# Editing a nanobody against 7,8-dihydroneopterin aldolase

Target, 7,8-dihydroneopterin aldolase from Ectothiorhodospiraceae: MDTVFLREIRLETTIGVTAWERQVRQTLLLDLDLGTDTRPAAESDDIQAAVDYAAVARFVQALAAEGECQLLETLAEHIADELRTQFGLPWVRLRLSKSGILPQCRTVGICIERGEQP

Starting nanobody (VHH): EVQLVESGGGLVQPGGSLRLSCAASGYTVSSPSNGWYRQAPGKGREFVAAIPVNGNIRYADSVKGRFTISRDNSKNTVYLQMNSLRAEDTAVYYCAAFILDEEARRYWGQGTQVTVSS

Predicted structure:
């Protein structure tokens, strides 16, 4: 299946359950795979047939900036649902990562896949 | 300035039909999506339908097959045809647009009441 991808989109959001986490903004990294048939854009060389990845990046950054989710799982579900709805994407996969929060590991995160592969 | 104005709500019997209209002004039709949401008393706002610019329409499962979203770009208006209405469809219906300007934000109308009652 063809995908358009974005890697390491920096999201600024309030995330977590503790009192200190609710009072600060944290940077998360978002990786996206967006399911789409890339052949129509390649055949026409028409930007309107392609996924607008700059718009996607701005959109997910705006979602995160307005968000007040406690859990990565909640934010990830919201991002996936909004991408499928607002961009008409039939399928998305995303990884949402948070660094430096456990002494035992460098990075924690969630990876989810939503929708129907075209 | 972006404005969305809903109309077409009202009282209808179960099994009946209504057509909602959302007249839009202050933006171009190149926005990523237009849609409808609803909110029943004491509940959160829930997704009903969206029509993104790429035409991959999405419906909530609860309305699929009964509701049809459409857009007339020449009138800058979005419609929701609601057929086979049920009591659980009673809600305030909100038109929404997601617009990718510098602010990348969603805009809402004031809402129109739909009541399904015998």
């Amino acid at each position: 299946m063809d995908t358009v991808f974005l890697r390491e989109i920096r999201l600024e959001t309030t995330i977590g359950v503790t009192a200190w986490e609710r009072q600060v903004r944290q940077t998360l990294l978002l990786d996206l795979d967006l399911g789409t048939d890339t052949r129509p854009a390649a055949e026409s060389d028409d930007i309107q047939a392609a996924v607008d990845y700059a718009a996607v990046a701005r959109f997910v950054q705006a979602l995160a900036a307005e968000g007040e989710c406690q859990l990565l799982e909640t934010l990830a579900e919201h991002i996936a649902d909004e991408l499928r709805t607002q961009f008409g994407l039939p399928w998305v996969r995303l990884r949402l990562s948070k660094s430096g929060i456990l002494p035992q590991c460098r990075t924690v995160g969630i990876c989810i896949e939503r929708g129907e592969q075209p | 300035e972006v404005q969305l104005v809903e109309s077409g709500g009202g009282l209808v019997q179960p099994g009946g039909s209504l057509r909602l209209s959302c007249a839009a002004s202050g933006y171009t039709v190149s926005s990523p999506s237009n849609g409808w949401y609803r909110q029943a008393p004491g509940k959160g706002r829930e997704f009903v339908a969206a029509i993104p610019v790429n035409g991959n329409i999405r419906y909530a499962d609860s309305v699929k097959g009964r509701f049809t979203i459409s857009r007339d770009n020449s009138k800058n208006t979005v419609y929701l045809q609601m057929n086979s209405l049920r009591a659980e469809d009673t809600a305030v219906y909100y038109c929404a647009a997601f617009i990718l300007d510098e602010e990348a934000r969603r805009y809402w109308g004031q809402g129109t009441q739909v009541t399904v009652s015998s």

The nanobody sits against a mostly helical surface. Target Ala55, Phe59 and Phe87 offer a hydrophobic patch to the binder's CDR3 loop, while target Asp81, Glu82, Thr85 and Gln86 supply polar partners nearby. The binder's CDR2 loop lies along the backbone of target Phe87 and Gly88.

All structures and binding effects here are computed rather than measured, and may be mistaken. Numbering is sequential along each chain and follows no antibody scheme. Each variant is made from, and compared with, the best design so far, called the template.

## Variant 1: p.Ser33Leu

The CDR1 edit p.Ser33Leu is predicted to weaken binding. Serine forms a hydrogen bond with target Gln86, whereas leucine lies against that residue and reaches target Phe59 and Phe87. In this pose, the added hydrophobic contact apparently does not repay the lost bond. The template keeps serine.

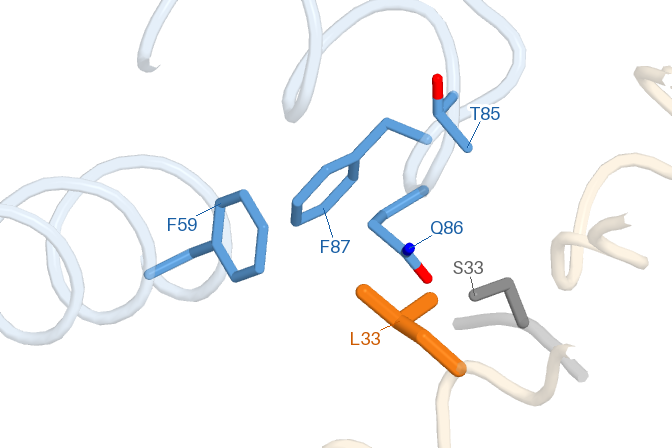
The p.Ser33Leu edit beside target Phe59, Gln86 and Phe87, with the old side chain gray, the new one orange and target residues blue. Only one of the repeated predictions is pictured each time, with dashes for its possible hydrogen bonds; the description keeps to bonds found in a majority of the models.

## Variant 2: p.Pro32Thr

With p.Pro32Thr, also in CDR1, computed binding goes up. Neither residue makes a steady contact with the target, so contacts do not explain the gain. Removing proline's backbone constraint may let the loop settle differently. This variant becomes the template.

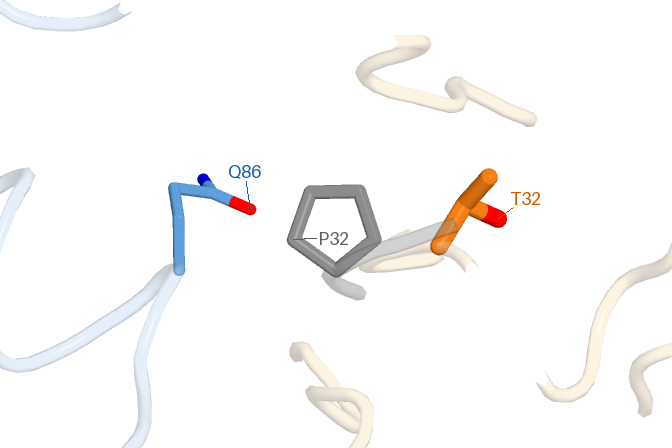
The p.Pro32Thr edit, shown with target Gln86.

## Variant 3: p.Pro52Leu + p.Asn54Tyr

The CDR2 pair p.Pro52Leu + p.Asn54Tyr is predicted to diminish binding greatly. In the template, binder Pro52 rests on target Phe87 and Gly88, and binder Asn54 hydrogen bonds to their backbone. The variant cannot be placed reliably, perhaps because two larger side chains do not fit where the loop lies so close. The template is unchanged.

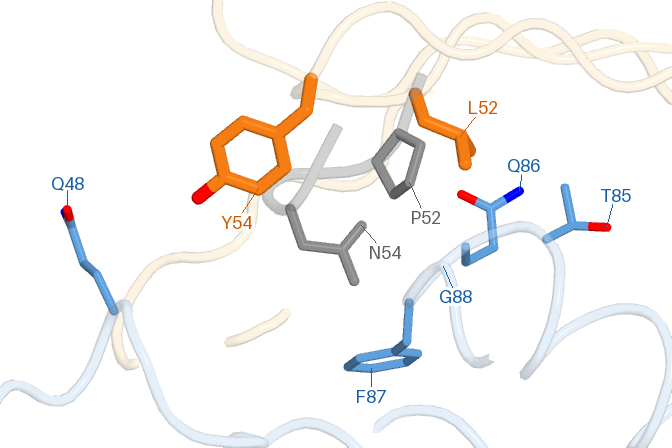
The p.Pro52Leu + p.Asn54Tyr edits with target Gln48, Gln86, Phe87 and Gly88.

## Variant 4: p.Ser33Leu + p.Arg58Asn + p.Ala104Pro

The variant carrying p.Ser33Leu + p.Arg58Asn + p.Ala104Pro is expected to be a stronger binder, and becomes the template. Binder Leu33 meets target Phe59 and Phe87. Replacing binder Arg58 removes a salt bridge to target Asp81, but also a close approach to the like charge of target Arg84, and the new asparagine hydrogen bonds to the backbone of target Gln86. In CDR3, Ala104 touched only target Arg58, while proline also covers target Gln61 and Ala62.

The whole pose shifts. Binder Pro52 and Asn54 leave target Phe87, and framework Tyr37 gains a hydrogen bond to target Glu82. The new arrangement may suit Leu33, which was unfavorable alone, but no single edit can be credited.

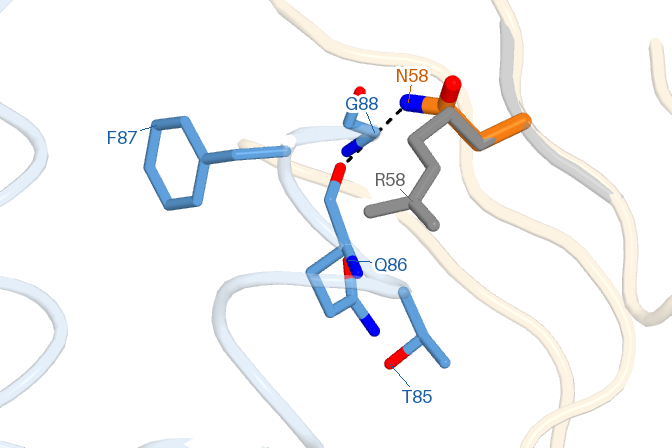
The p.Arg58Asn edit near target Thr85 to Gly88, with the old binder laid onto the new pose.

## Variant 5: p.Ala50Asn + p.Asn58Asp + p.Arg106Val

Predicted binding is far weaker with p.Ala50Asn + p.Asn58Asp + p.Arg106Val, and the edits are dropped. In the template, binder Ala50 and Asn58 contact target Gln86, and binder Arg106 forms salt bridges with target Glu66 and Glu82. The variant has no dependable pose. Losing a positive charge between two carboxylates is a plausible cause, although the other edits may contribute.

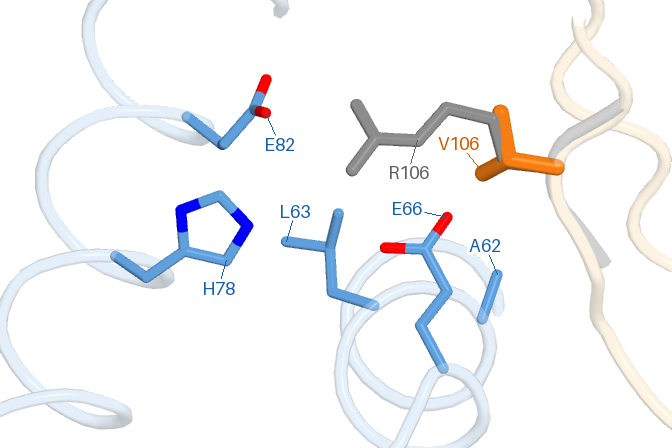
The p.Arg106Val edit near target Glu66, His78 and Glu82, with the variant laid onto the earlier design's pose.

## Variant 6: p.Phe98Thr

In CDR3, p.Phe98Thr is predicted to strengthen binding. Phenylalanine contacts target Phe59, Ala62 and Leu63, while threonine retains only Phe59. Binder Leu100 loses its contact with target Phe59, but framework Trp108 gains a hydrogen bond to target Glu66. A smaller residue may allow the nanobody to seat better against this helix. Thr98 is carried forward.

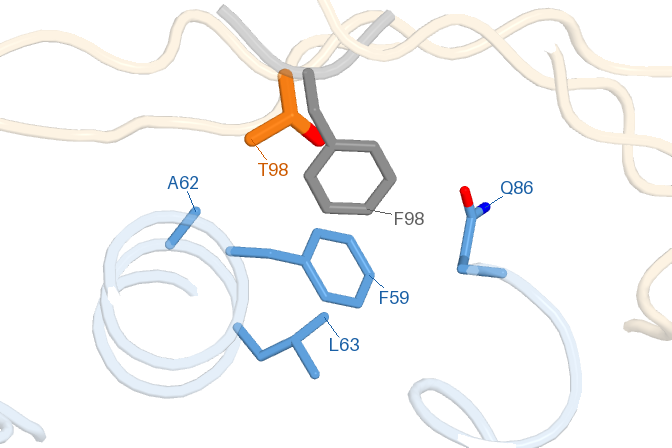
The p.Phe98Thr edit facing target Phe59, Ala62 and Leu63.

## Variant 7: p.Asn54Ser + p.Pro104Asn + p.Arg106Tyr

With p.Asn54Ser + p.Pro104Asn + p.Arg106Tyr, computed binding goes down sharply. The edits replace the binder residues that hydrogen bond to target Gln48, cover the helix around target Gln61, and pair with target Glu66 and Glu82. Tyrosine cannot supply arginine's charge, but the pose is uncertain and the effects cannot be separated. The template stands.

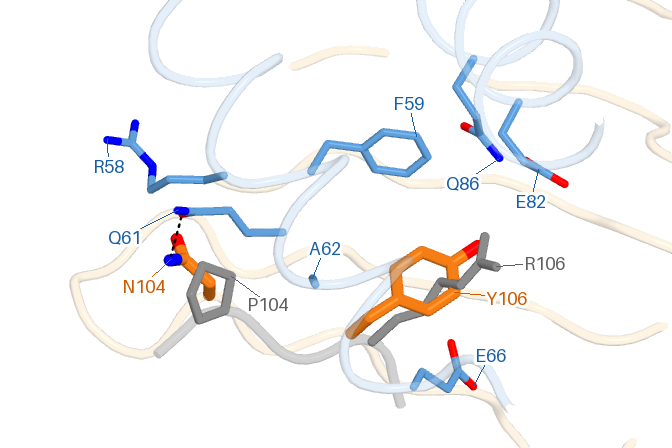
The p.Pro104Asn + p.Arg106Tyr edits with target Arg58, Gln61, Glu66 and Glu82.

## Variant 8: p.Ile99Val

The edit p.Ile99Val leaves predicted binding about the same. Neither side chain steadily touches the target, which is consistent with a small trim making little difference. A new contact between binder Asn58 and target Phe87 brings no clear benefit, and isoleucine stays.

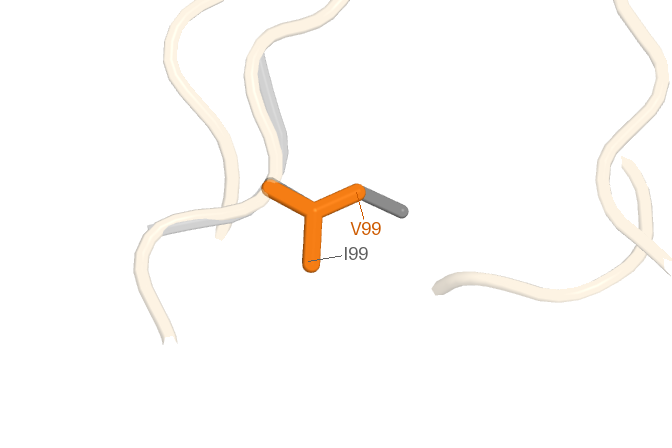
The p.Ile99Val edit, with no target residue close enough to be drawn.

## Variant 9: p.Thr98Trp

The edit p.Thr98Trp is predicted to weaken binding greatly. Tryptophan reaches target Phe59, Ala62 and Leu63, as phenylalanine did. However, binder Pro104 loses target Gln61, binder Arg105 loses target Ala65, and the bond from binder Trp108 to target Glu66 disappears. Bulk here seems to prop neighboring residues away from the helix, so more local contact need not mean a better interface. Threonine stays.

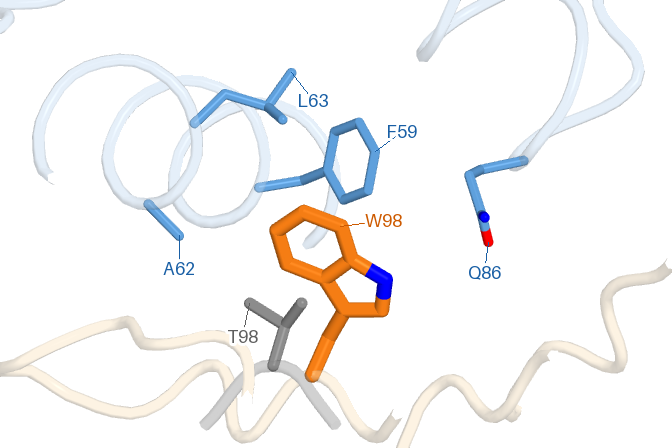
The p.Thr98Trp edit facing target Phe59, Ala62 and Leu63.

## Variant 10: p.Pro104Tyr + p.Arg105Tyr

The p.Pro104Tyr + p.Arg105Tyr variant is expected to be a much weaker binder and is set aside. Binder Pro104 and Arg105 lie along the target helix from Arg58 to Ala65. Two aromatic rings may be too large for this stretch, though no trustworthy pose is available to show it.

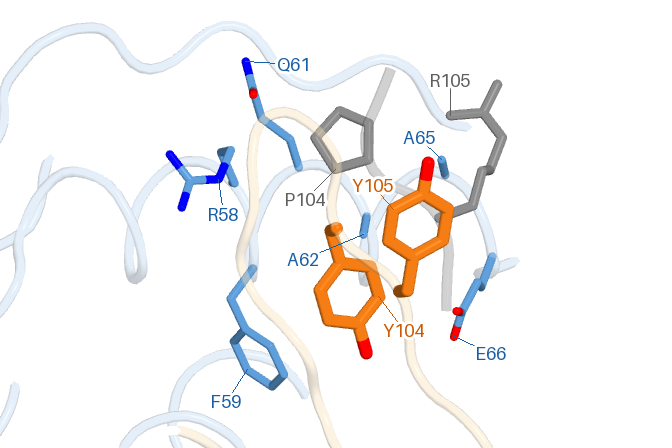
The p.Pro104Tyr + p.Arg105Tyr edits with target Arg58, Gln61, Ala62 and Ala65.

## Variant 11: p.Pro52Leu + p.Asn54Tyr

On the current template, p.Pro52Leu + p.Asn54Tyr is predicted to boost binding. Binder Pro52 has no steady partner, whereas leucine reaches target Gln86 and Phe87. Binder Asn54 contacts only target Gln48, while tyrosine lies against target Ile47 and Asp52 and bonds to Gln48 through its own backbone. Binder Asn56 also gains a hydrogen bond to the backbone of that glutamine.

The same pair was strongly disfavored in variant 3. The intervening shift in pose probably opened room for larger side chains, which shows why an edit can deserve retesting after a binder moves. Both edits join the template.

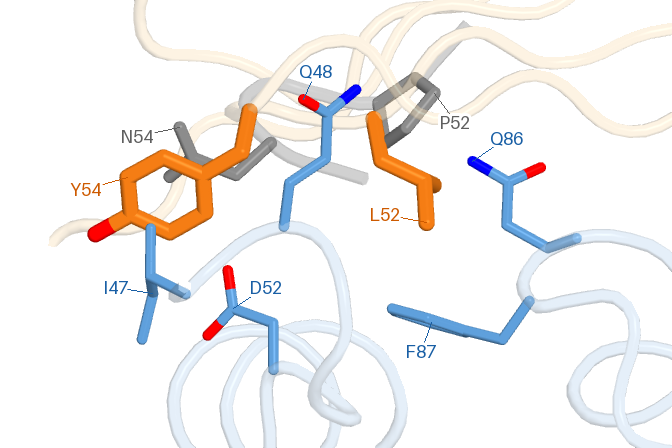
The p.Pro52Leu + p.Asn54Tyr edits with target Ile47, Gln48, Asp52, Gln86 and Phe87.

## Variant 12: p.Tyr54Asn + p.Thr98Phe + p.Glu102Asp

Predicted binding is weaker with p.Tyr54Asn + p.Thr98Phe + p.Glu102Asp. Binder Asn54 gives up target Ile47 and Asp52, and the return of Phe98 coincides with loss of the bond from binder Trp108 to target Glu66. Binder Glu102 forms a salt bridge with target Arg58, which aspartate here only grazes. Any of these changes could contribute, and none is kept.

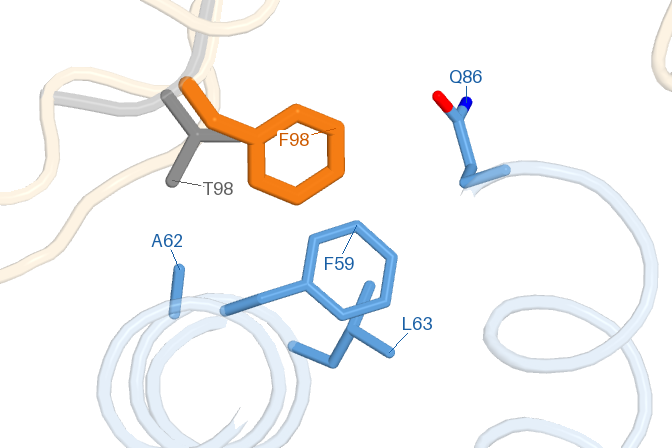
The p.Thr98Phe edit facing target Phe59, Ala62 and Leu63.

## Variant 13: p.Leu33His + p.Asn56Leu + p.Asn58Tyr

Together, p.Leu33His + p.Asn56Leu + p.Asn58Tyr are predicted to diminish binding severely. They put a polar ring where leucine meets target Phe59 and Phe87, and remove the amides that bond to the target backbone at Gln48 and Gln86. These are likely costs, but no reliable pose emerges to distinguish them. The template is retained.

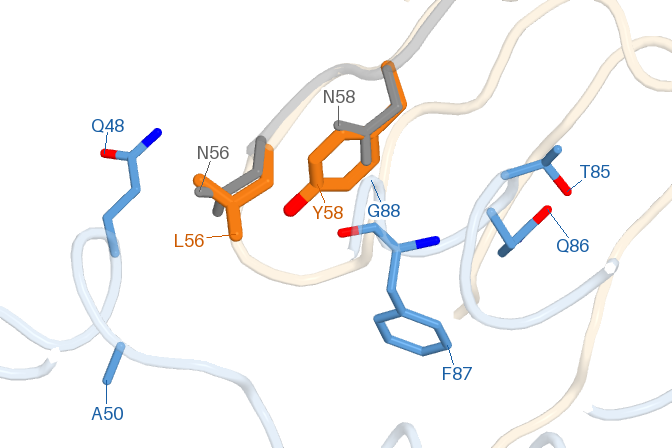
The p.Asn56Leu + p.Asn58Tyr edits near target Gln48, Gln86 and Gly88, with the variant laid onto the earlier design's pose.

## Variant 14: p.Pro104Leu

With p.Pro104Leu, computed binding goes down steeply. Leucine still touches target Arg58 and Gln61 but misses Ala62, and binder Glu102 loses its salt bridge. New contacts from binder Leu33 and Arg106 do not compensate. Proline, which stays, may both fit the helix surface and hold CDR3 in shape.

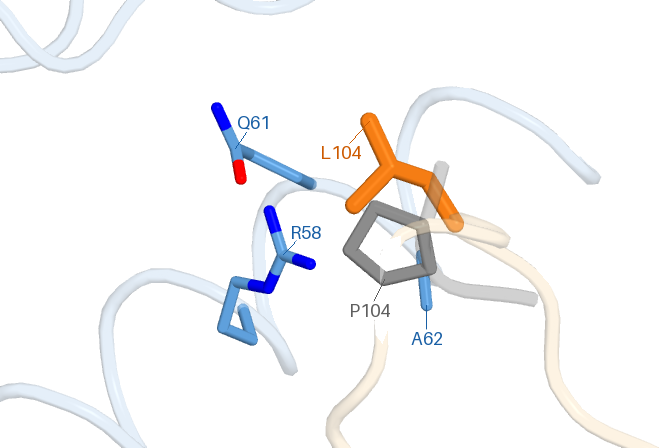
The p.Pro104Leu edit against target Arg58, Gln61 and Ala62.

## Variant 15: p.Glu102Asp

Alone, p.Glu102Asp leaves computed binding essentially unchanged. The shorter acid preserves the salt bridge to target Arg58. This suggests that the loss in variant 12 owed more to the other two edits, or to the combination. The template keeps glutamate.

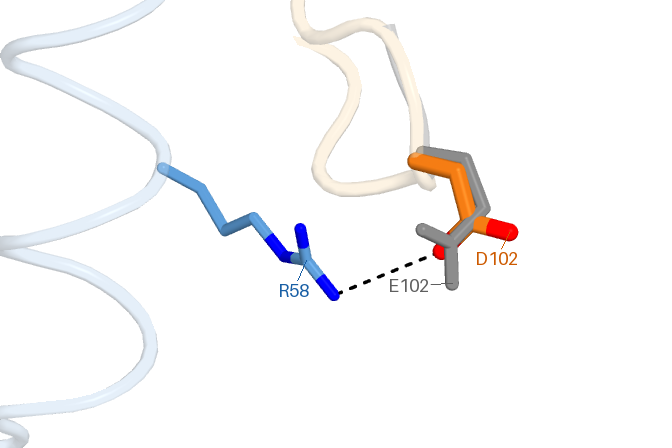
The p.Glu102Asp edit beside target Arg58.

## Variant 16: p.Leu33His + p.Pro104Ser

The p.Leu33His + p.Pro104Ser variant is expected to be a far weaker binder. Histidine keeps target Phe87 but loses Phe59. Serine touches target Arg58, hydrogen bonds to target Gln61 and makes a backbone-to-backbone bond with target Ala62. Such bonds compete with water, and may not offset lost hydrophobic contact and loop rigidity. Neither edit is adopted.

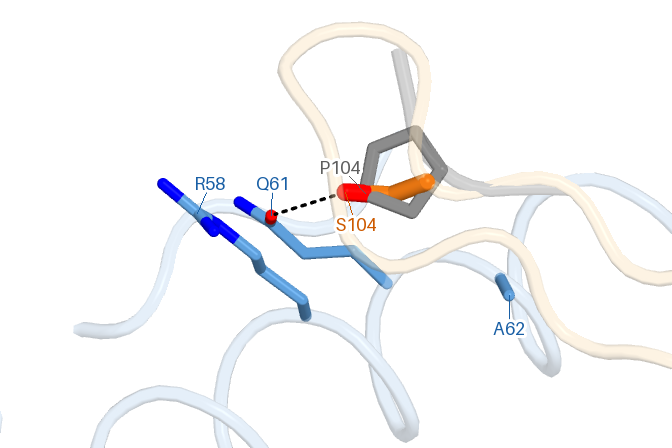
The p.Pro104Ser edit against target Arg58, Gln61 and Ala62.

## Variant 17: p.Tyr54Asn + p.Asn58Arg

The pair p.Tyr54Asn + p.Asn58Arg is predicted to weaken binding. Binder Asn54 merely brushes target Gln48, and the arginine touches target Gly88 without bonding to the backbone of target Gln86. Binder Ala50 and Asn56 also lose their contacts, suggesting that CDR2 loosens as a whole. The template stands.

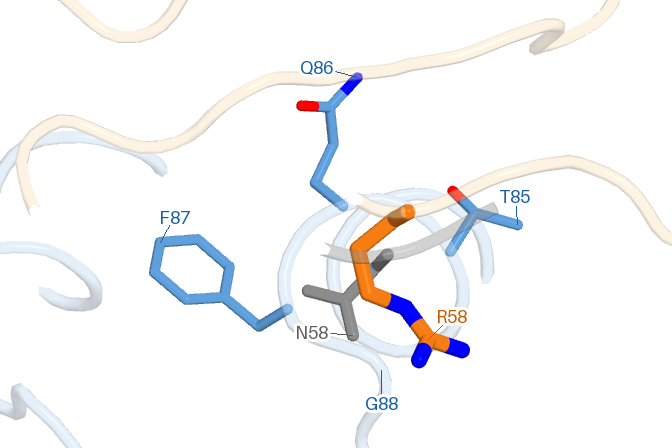
The p.Asn58Arg edit near target Thr85 to Gly88.

## Variant 18: p.Pro104Gln

Predicted binding is much weaker with p.Pro104Gln. Proline's compact ring covers target Arg58, Gln61 and Ala62, whereas the variant with flexible, polar glutamine cannot be positioned with confidence. This again suggests a need for proline's shape or rigidity, and proline is retained.

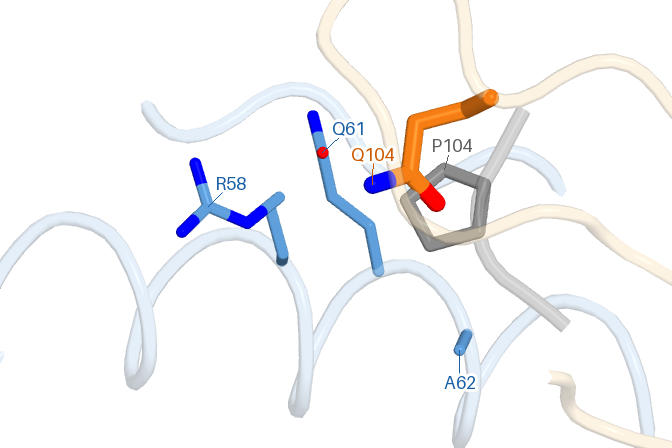
The p.Pro104Gln edit with target Arg58, Gln61 and Ala62.

## Variant 19: p.Tyr54Phe

With p.Tyr54Phe, predicted binding holds roughly level. Phenylalanine keeps the contacts with target Ile47 and Asp52, and its backbone still bonds to target Gln48. The ring therefore appears to matter more than the hydroxyl. The template keeps tyrosine.

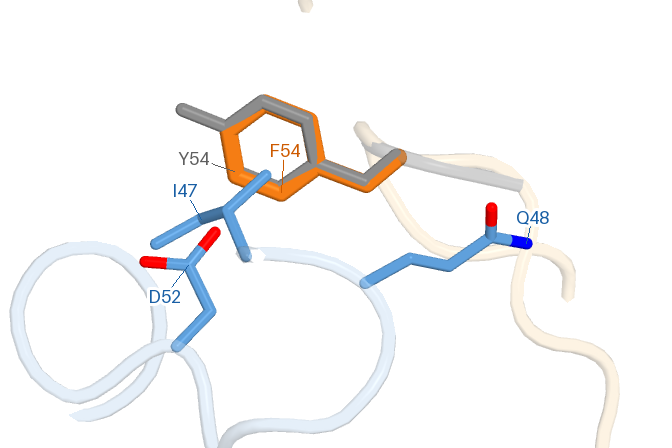
The p.Tyr54Phe edit beside target Ile47, Gln48 and Asp52.

## The resulting design

The best design overall is variant 11: EVQLVESGGGLVQPGGSLRLSCAASGYTVSSTLNGWYRQAPGKGREFVAAILVYGNINYADSVKGRFTISRDNSKNTVYLQMNSLRAEDTAVYYCAATILDEEPRRYWGQGTQVTVSS

It carries p.Pro32Thr + p.Ser33Leu + p.Pro52Leu + p.Asn54Tyr + p.Arg58Asn + p.Phe98Thr + p.Ala104Pro. Its interface is modelled with confidence, and its predicted binding is far stronger than that of the starting nanobody.

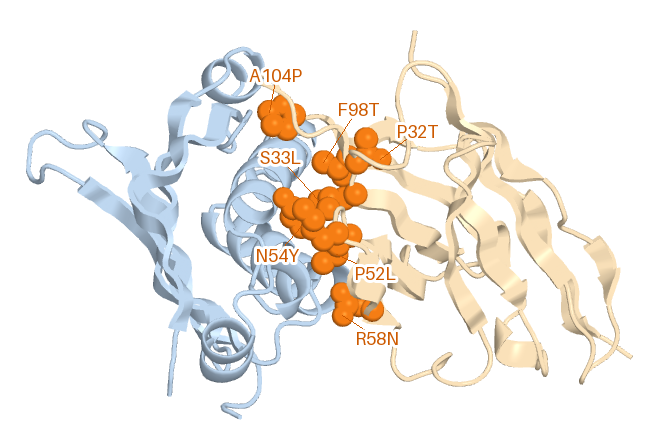
The final complex, with the target pale blue, the binder pale orange and side chains that differ from the start as orange spheres.

## What this target wants from a binder

The predictions favor moderately sized side chains over target Phe59 and Phe87: leucine at binder positions 33 and 52, and the smaller threonine at 98. In CDR2, they favor an aromatic ring at 54 against target Ile47 and Asp52, with asparagines at 56 and 58 to bond to the target backbone. The preferences at 33, 52 and 54 appear only in the shifted pose. Threonine is preferred to proline at 32, despite making no steady contact.

In CDR3, the predictions strongly favor proline at 104, and accept either acid at 102 opposite target Arg58. The favored designs also retain binder Arg106 between target Glu66 and Glu82, supported by hydrogen bonds from framework Trp108 and Tyr37, although none of these three is tested alone.

The clearest things to avoid are a large aromatic residue at binder position 98 and replacement of Pro104. Combinations that put histidine at 33 or remove the charge at 106 are also predicted to bind much more weakly.